The target is a DUF4625 domain-containing protein from Phaeodactylibacter.

Target sequence: MKKWIWALPMASLFLSSCSSRDAQLDVEAPNIKIMSPAPNSLYPTGTALPVDVVFDENLGLHTYFIWLVSLEDNMPYLVDKQHLHTLNLEVSLDFSLDGMAPGPYELLVEADDHDNNKTKATVPVRIE

Starting nanobody, numbered sequentially along its chain: QVQLVESGGGLVQPGGSLRLSCAASGFTLSDSEVNWYRQVPGQGLEWVTSIIKDGVRGYADSVKGRFTVSRDNPKSTVSLQMNSLKPEDTGVYYCMAEDPDSLFVVHWGQGTQVTVSS

Folding the sequences together gives this model.
Amino acid sequence: MKKWIWALPMASLFLSSCSSRDAQLDVEAPNIKIMSPAPNSLYPTGTALPVDVVFDENLGLHTYFIWLVSLEDNMPYLVDKQHLHTLNLEVSLDFSLDGMAPGPYELLVEADDHDNNKTKATVPVRIE
Amino acid sequence: QVQLVESGGGLVQPGGSLRLSCAASGFTLSDSEVNWYRQVPGQGLEWVTSIIKDGVRGYADSVKGRFTVSRDNPKSTVSLQMNSLKPEDTGVYYCMAEDPDSLFVVHWGQGTQVTVSS
């Protein structure tokens, strides 16, 4: 028991790895974390898709676009966009799936900084 | 009515060049960020390049040094010069512009096919 408890602090070296990851995030690649939807999640047609996205502020964020892209015909649907000057780093909204065909989709999140460095993050989603 | 129309696509051999054009009508192009996207078969939508209001240009890493975007505001056109083309550049190229008068409206062109093949 005491050795097992002592091993838990050694598992906290995970924070050192996270710090190394954070140190690898630089001005070239804005950090985007898609909190919702979950990868490969399933949503019925006519419901709402919860979209929660976090952007890393230390990249000097200028603009973001959030798209829902049909993987069958590559049609992009605009979920949200903003030109940022003083906005929050977290976007939280519900996107209506009314009129969207069933099938595989991809949530595409794009962000750029004031130097036109652009990055993206994607999550697969299925609409049924 | 607002329209964006792409032109200049075609078949070209690897190492060749193409110049795409995006012509705008029905709004003031000088007030818009203009973006080029492509849809590569089996890979979905990919951002290629942007030219923003102040003329600052951005490029995807995969095209930096080979592609050049430019804008002619009096003619309401944006051009994409594509040099040293590769088979992986094959796809449908779209221009997109944000509506200068509406924060949540974007306009897409119909696309132009670029095929890079021996």
């Amino acid at each position: 028991m005491k050795k097992w408890i002592w091993a838990l602090p050694m598992a906290s070296l995970f924070l050192s790895s996270c710090s190394s990851r954070d140190a690898q995030l630089d001005v070239e690649a804005p950090n985007i974390k898609i909190m919702s939807p979950a990868p490969n999640s399933l949503y019925p047609t006519g419901t709402a898709l919860p979209v929660d996205v976090v952007f890393d502020e230390n990249l000097g964020l200028h603009t973001y676009f959030i798209w829902l892209v049909s993987l069958e015909d590559n049609m992009p649907y605009l979920v949200d966009k903003q030109h940022l000057h003083t906005l929050n780093l977290e976007v939280s909204l519900d996107f209506s799936l009314d009129g969207m065909a069933p099938g595989p989709y991809e949530l595409l999140v794009e962000a750029d900084d004031h130097d036109n460095n652009k990055t993206k993050a994607t999550v697969p989603v299925r609409i049924e | 009515q607002v329209q964006l129309v792409e032109s200049g696509g075609g078949l070209v051999q690897p190492g060749g060049s193409l110049r795409l054009s995006c012509a705008a009508s029905g709004f003031t192009l000088s007030d818009s960020e203009v973006n080029w996207y492509r849809q590569v078969p089996g890979q979905g939508l990919e951002w290629v390049t942007s030219i923003i209001k102040d003329g600052v240009r951005g490029y995807a890493d995969s095209v930096k040094g080979r592609f050049t975007v430019s804008r002619d505001n009096p003619k309401s056109t944006v051009s994409l010069q594509m040099n040293s083309l590769k088979p992986e550049d094959t796809g449908v190229y779209y221009c997109m512009a944000e509506d200068p008068d509406s924060l949540f409206v974007v306009h897409w062109g119909q696309g132009t096919q670029v095929t890079v093949s021996s």

All structures and effects on binding here are a prediction model's presumably reasonable guesses, and none has been measured.

## Step 1: Ile52Val, Gly58Met

Problem: The starting binder, our first baseline, has no reliable placement on the target. What comes of shortening Ile52 and giving Gly58 a side chain, both in its CDR2 loop?

Solution: The variant ranks lower. It cannot be placed reliably either, so no contacts explain why.

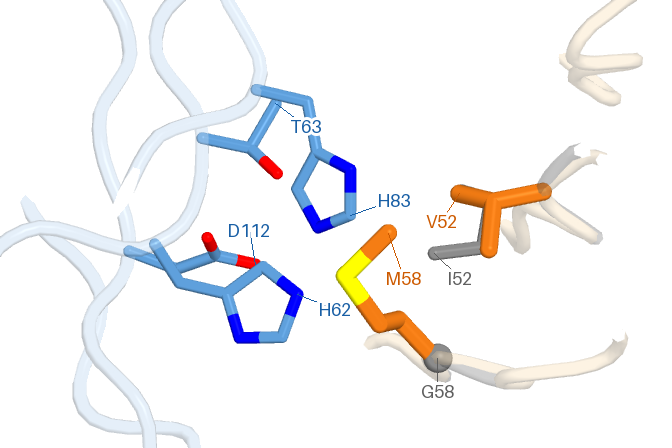
Gly58Met and Ile52Val with target His62, Thr63, His83 and Asp112; old side chains are gray, new ones orange and target residues blue. In every panel, a dashed line is a polar contact in that particular model; the discussion ignores those that don't recur across predictions.

## Step 2: Glu33Thr, Met96Trp

Problem: Neither old residue has an established partner. What if CDR1 gives up an acid while CDR3 gains a large aromatic?

Solution: The pair ranks worse, and the binding geometry stays unresolved.

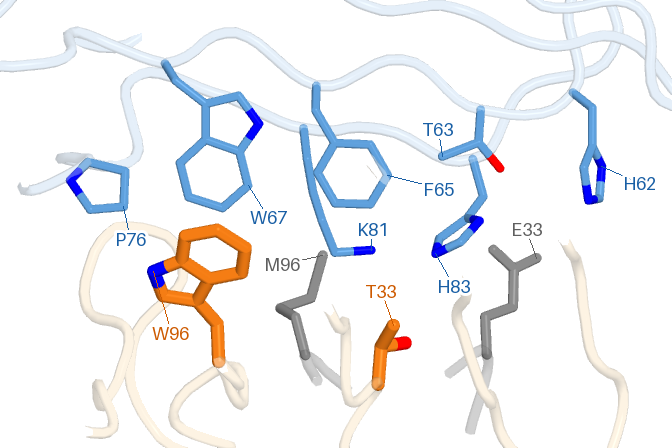
Met96Trp and Glu33Thr with target residues including Phe65 and Trp67.

## Step 3: Glu33Asn, Asn35Asp, Ile52Ser

Problem: Still without contacts to consult, what should we expect from relocating a negative charge within CDR1 and making CDR2 position 52 small and polar?

Solution: This is expected to be a weaker binder. No clear docking emerges, and the start remains the baseline.

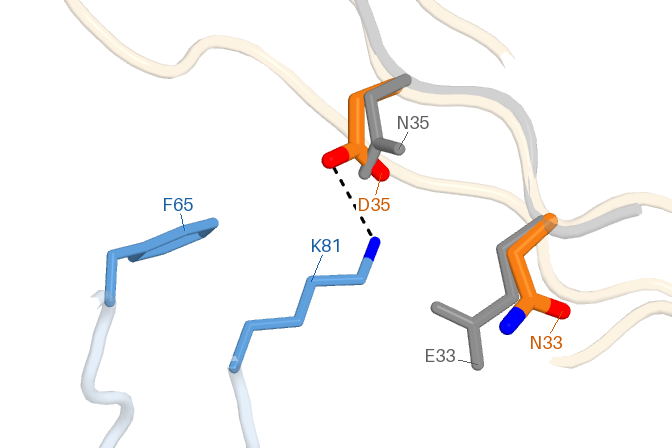
Glu33Asn and Asn35Asp with target Phe65 and Lys81.

## Step 4: Val56Thr, Glu98Asp, Leu103Arg

Problem: CDR2 gains a hydroxyl, while CDR3 gets a shorter acid and a positive charge. None of the old residues has known contacts. Which way does the design move?

Solution: It ranks higher and becomes the baseline. A defined complex appears, with binder Asp98 lying against target Lys81 in a salt bridge. Thr56 only brushes target Asn116, as Arg103 does Lys81. The charge pair plausibly anchors the loop, although the three substitutions share the credit.

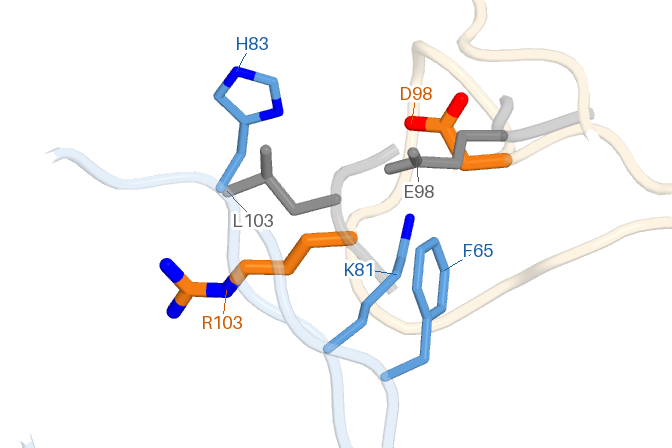
Glu98Asp and Leu103Arg with target Phe65, Lys81 and His83.

## Step 5: Thr56Ile, Asp99Gly

Problem: Thr56 in CDR2 grazes target Asn116, and Asp99 in CDR3 grazes target Lys81. How much do such lightly engaged residues matter?

Solution: The variant ranks far worse and loses its defined placement. Glycine may loosen CDR3, or CDR2 may miss the hydroxyl; the faint contacts do not settle it.

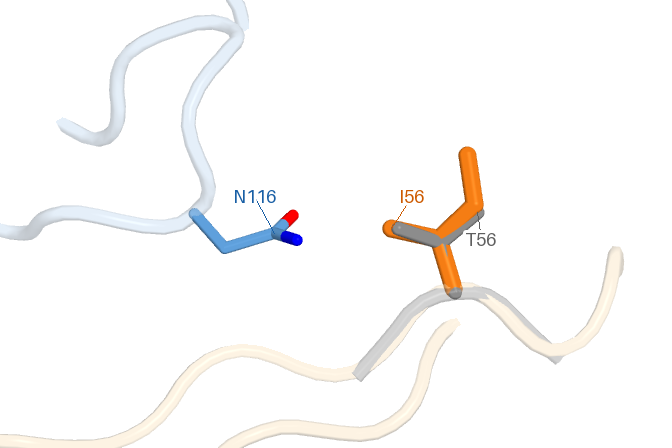
Thr56Ile with target Asn116.

## Step 6: Phe104Tyr, Val106Tyr

Problem: In CDR3, Phe104 skims target Leu78 and Lys81, while Val106 rests against both and Trp67. How do two tyrosines fare?

Solution: They are predicted to destabilize the complex greatly, leaving no dependable pose. Tyrosine may be too bulky for the valine's place.

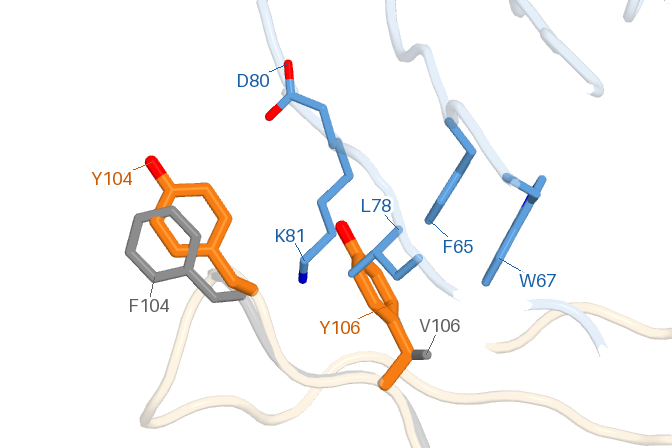
Val106Tyr and Phe104Tyr with target residues including Trp67, Leu78 and Lys81.

## Step 7: Glu33Met, Asp98Tyr, Phe104Arg

Problem: Binder Glu33 leans on target Phe65, Asp98 pairs with target Lys81, and Phe104 is peripheral. What follows from removing two acids and adding a base?

Solution: A much weaker binder is expected, with uncertain docking. Tyrosine cannot keep the salt bridge, and a more positive binder probably suits Lys81 poorly.

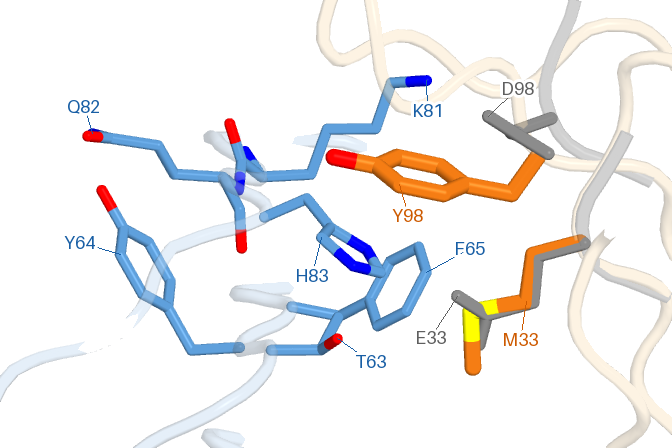
Glu33Met and Asp98Tyr with target residues including Phe65, Lys81 and His83.

## Step 8: Asn35Glu, Val105Trp

Problem: Asn35 in CDR1 just reaches target Phe65 and Lys118, as Val105 in CDR3 does target Leu78 and Lys81. What do larger side chains bring?

Solution: The design ranks far lower and has no settled orientation. Crowding at either site is a possible cause.

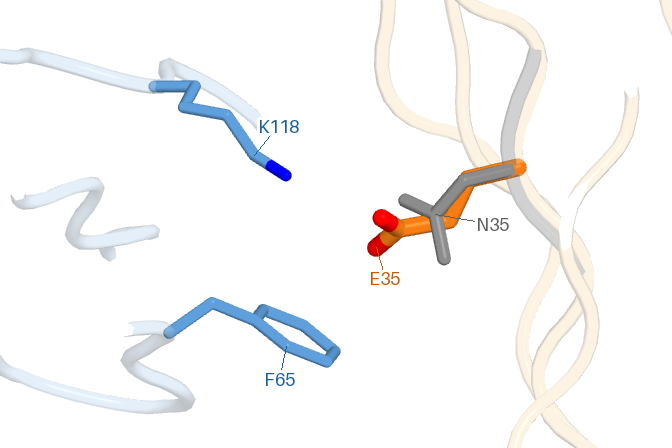
Asn35Glu with target Phe65 and Lys118.

## Step 9: Gly58Asn, Val106Glu

Problem: Binder Gly58 hardly meets target Asn116, whereas Val106 sits on target Trp67, Leu78 and Lys81. How does added polarity play out?

Solution: It is predicted to destabilize the complex severely, and the pose becomes unreliable. Despite the nearby lysine, burying glutamate against tryptophan and leucine is probably costly, though Asn58 may contribute.

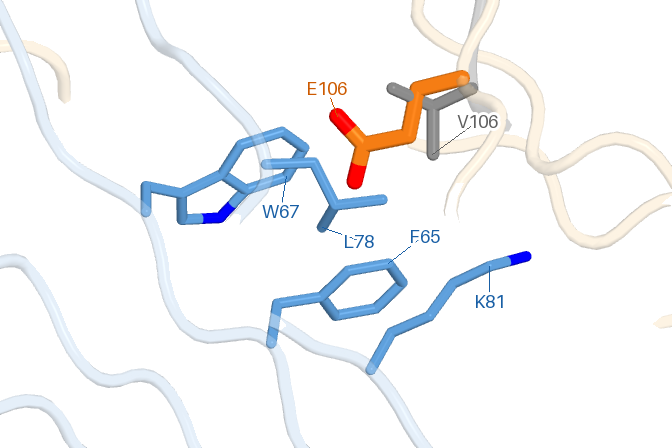
Val106Glu with target Phe65, Trp67, Leu78 and Lys81.

## Step 10: Asn35Ser, Arg103Phe

Problem: Binder Asn35 lightly contacts target Phe65 and Lys118, and Arg103 brushes target Lys81. What happens when one shrinks and the other turns aromatic?

Solution: This ranks far worse, with no trustworthy placement. Such marginal contacts do not explain the drop.

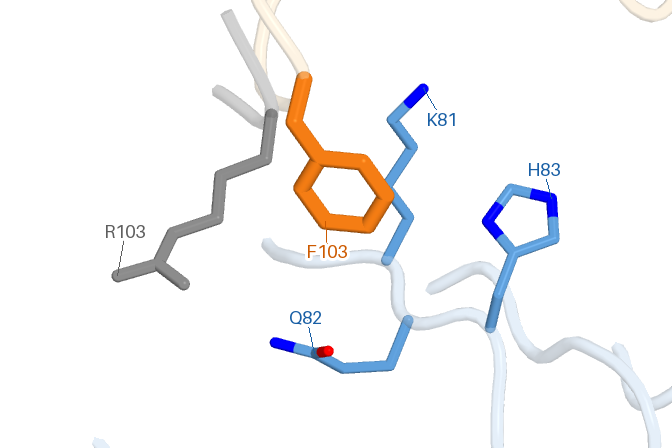
Arg103Phe with target Lys81, Gln82 and His83.

## Step 11: Ile52Trp, Ser102Asp

Problem: Ile52 in CDR2 scarcely reaches target His62, and Ser102 in CDR3 grazes target Lys81. What do a broad ring and another acid do?

Solution: The result is expected to be a stronger binder, and both join the baseline. Trp52 spreads over target His62, Asp112 and Asn116, while Asp102 makes a backbone hydrogen bond to Lys81. Elsewhere, binder Phe104 settles against target Asp80, and framework Tyr37 loses its packing with target Glu110. Wider coverage and negative charge near the lysine may both help.

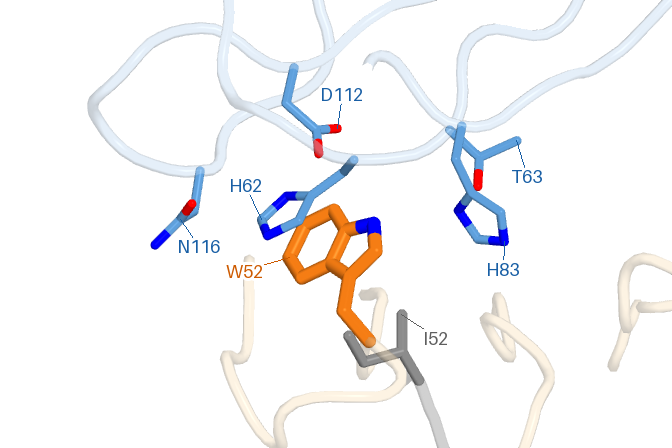
Ile52Trp with target residues including His62, Asp112 and Asn116.

## Step 12: Glu33Gln, Asp99Leu

Problem: Binder Glu33 now hydrogen-bonds to target Thr63, rests on Phe65 and forms a salt bridge with Lys118. Asp99 has a backbone hydrogen bond to target Lys81. What if both become neutral?

Solution: The variant ranks lower. Both hydrogen bonds survive, but Gln33 trades target Phe65 and Lys118 for His83. Lost negative charge may outweigh new packing by binder Tyr37, Pro100 and Arg103.

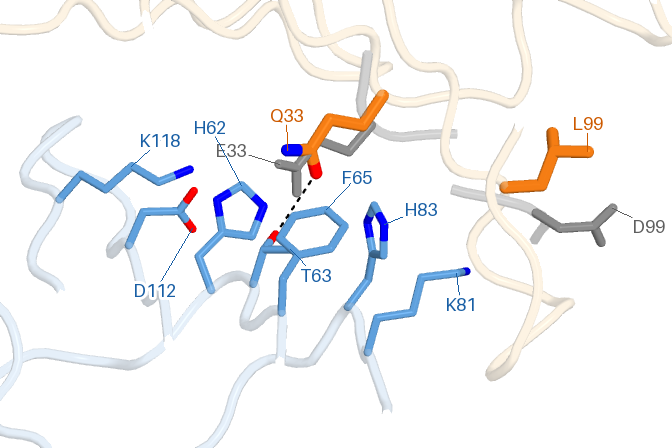
Glu33Gln and Asp99Leu with target residues including Thr63, Lys81 and Lys118.

## Step 13: Asp31Leu, Glu33Ala

Problem: In CDR1, Asp31 has no consistent partner, while Glu33 engages target Thr63, Phe65 and Lys118. How do nonpolar replacements compare?

Solution: They rank far lower. Neither holds a lasting contact, and packing shifts elsewhere, with binder Phe104 easing off target Asp80. Removing two acids may again be responsible.

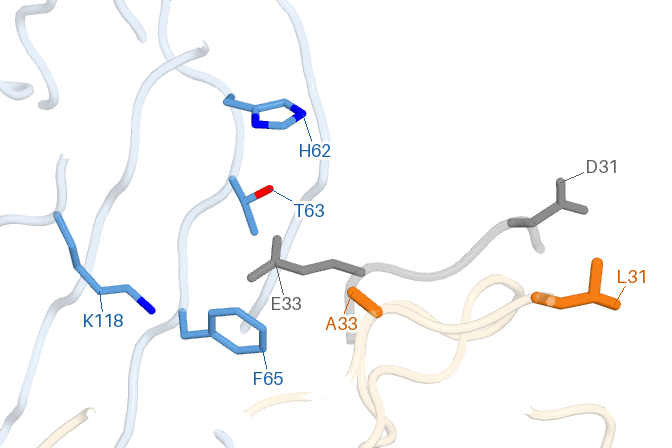
Glu33Ala and Asp31Leu with target His62, Thr63, Phe65 and Lys118.

## Step 14: Glu33Asp, Asp99Tyr

Problem: Binder Glu33 still reaches target Thr63, Phe65 and Lys118, and Asp99 bonds to target Lys81. What about a shorter acid paired with an aromatic?

Solution: The pair is predicted to stabilize the complex and is carried forward. Asp33 gives up the salt bridge and merely skims target His62, Thr63 and His83; Tyr99 keeps the backbone bond. Binder Tyr37, Gln39 and Trp52 gain packing with target Glu110, Asn74 and His114, respectively, while Phe104 loosens from target Asp80. Local contacts do not explain the gain, so the binder may sit better as a whole.

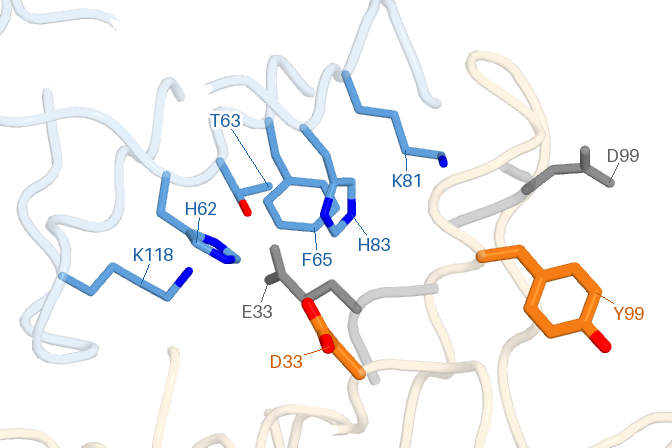
Glu33Asp and Asp99Tyr with target residues including Thr63, Lys81 and His83.

## Step 15: Ser50Glu, Pro100Gln

Problem: Ser50 in CDR2 makes a backbone hydrogen bond to target Asn116, and Pro100 in CDR3 lies against target His83. Where do longer polar residues lead?

Solution: The variant is expected to be a far weaker binder and cannot be positioned with confidence. Glutamate might repel target Asp112, and losing proline could relax the loop.

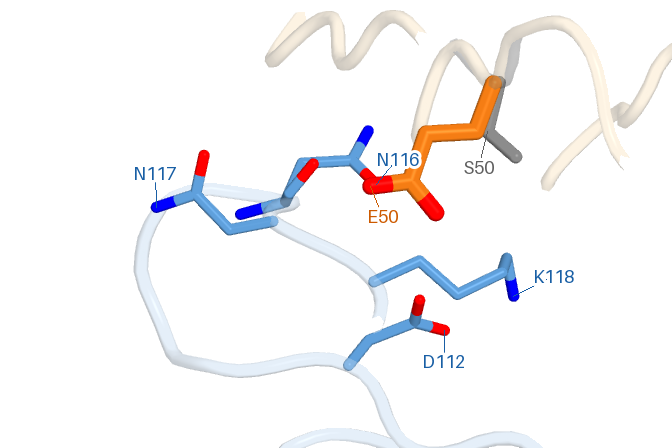
Ser50Glu with target Asp112, Asn116, Asn117 and Lys118.

## Step 16: Asp33Glu, Asp102Gly

Problem: Binder Asp33 skims target His62, Thr63 and His83, and Asp102 has its backbone bond to target Lys81. What if glutamate returns alongside a glycine?

Solution: The design ranks much worse. Glu33 only grazes target Phe65, and Gly102 loses the bond. Binder Phe104 gains packing with target Leu78, but Arg103 loses a salt bridge to target Asp80. Glycine's flexibility may unsettle CDR3, though its effect is not isolated.

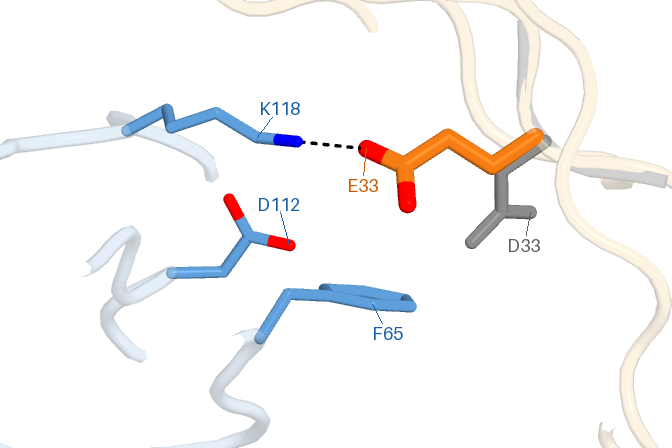
Asp33Glu with target Phe65, Asp112 and Lys118.

## Step 17: Arg103Thr, Phe104Tyr

Problem: Binder Arg103 pairs with target Asp80 and lies along Gln82, while Phe104 brushes target Leu78, Asp80 and Lys81. How do two hydroxyl-bearing residues perform?

Solution: They are predicted to destabilize the complex considerably. Both make only glancing contacts, and the salt bridge disappears. Binder Leu45, Trp52 and Thr56 also lose interactions, although Arg57 gains a backbone bond to target Asn116. The missing charge pair is a likely contributor.

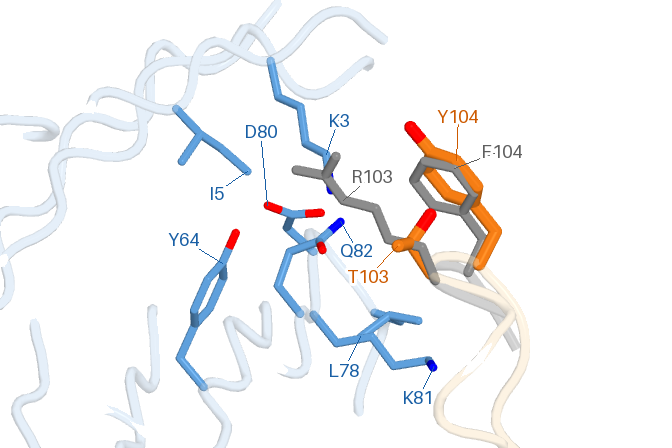
Arg103Thr and Phe104Tyr with target residues including Asp80, Lys81 and Gln82.

## What the predictions favor

The best design comes from step 14 and ranks far higher than the start, with a moderately confident predicted interface. It carries Glu33Asp, Ile52Trp, Val56Thr, Glu98Asp, Asp99Tyr, Ser102Asp and Leu103Arg.

Final sequence: QVQLVESGGGLVQPGGSLRLSCAASGFTLSDSDVNWYRQVPGQGLEWVTSIWKDGTRGYADSVKGRFTVSRDNPKSTVSLQMNSLKPEDTGVYYCMADYPDDRFVVHWGQGTQVTVSS

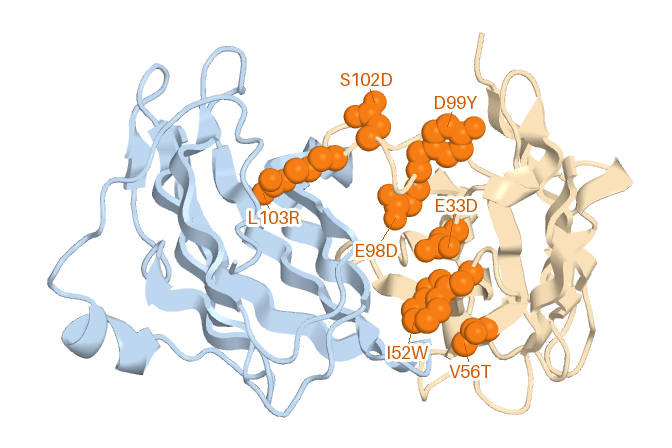
The whole final complex, with the target pale blue, the binder pale orange and side chains that differ from the start as orange spheres.

The predictions favor a CDR3 that complements the charges of one target strand: a short acid at binder position 98 for Lys81 and His83, and arginine at 103 for Asp80. Binder residues 99 and 102 add backbone hydrogen bonds to Lys81, and Pro100 rests on His83. Alongside, hydrophobic Met96, compact Val106 and framework Trp108 gather around target Trp67.

In CDR2, they favor a large aromatic at 52 to cover target His62, Asp112, His114 and Asn116, with small polar residues at 50 and 56 making backbone bonds to Asn116. Framework Tyr37, Gln39, Leu45 and Trp47 extend the interface to target Glu110, Asn74, Pro76 and Lys118, respectively.

Because substitutions always came in groups, each preference is an inference. With that caution, the predictions argue against neutral residues at binder position 33, glycine at 99 or 102, bulk or charge at 106, and giving up the charges at 98 and 103.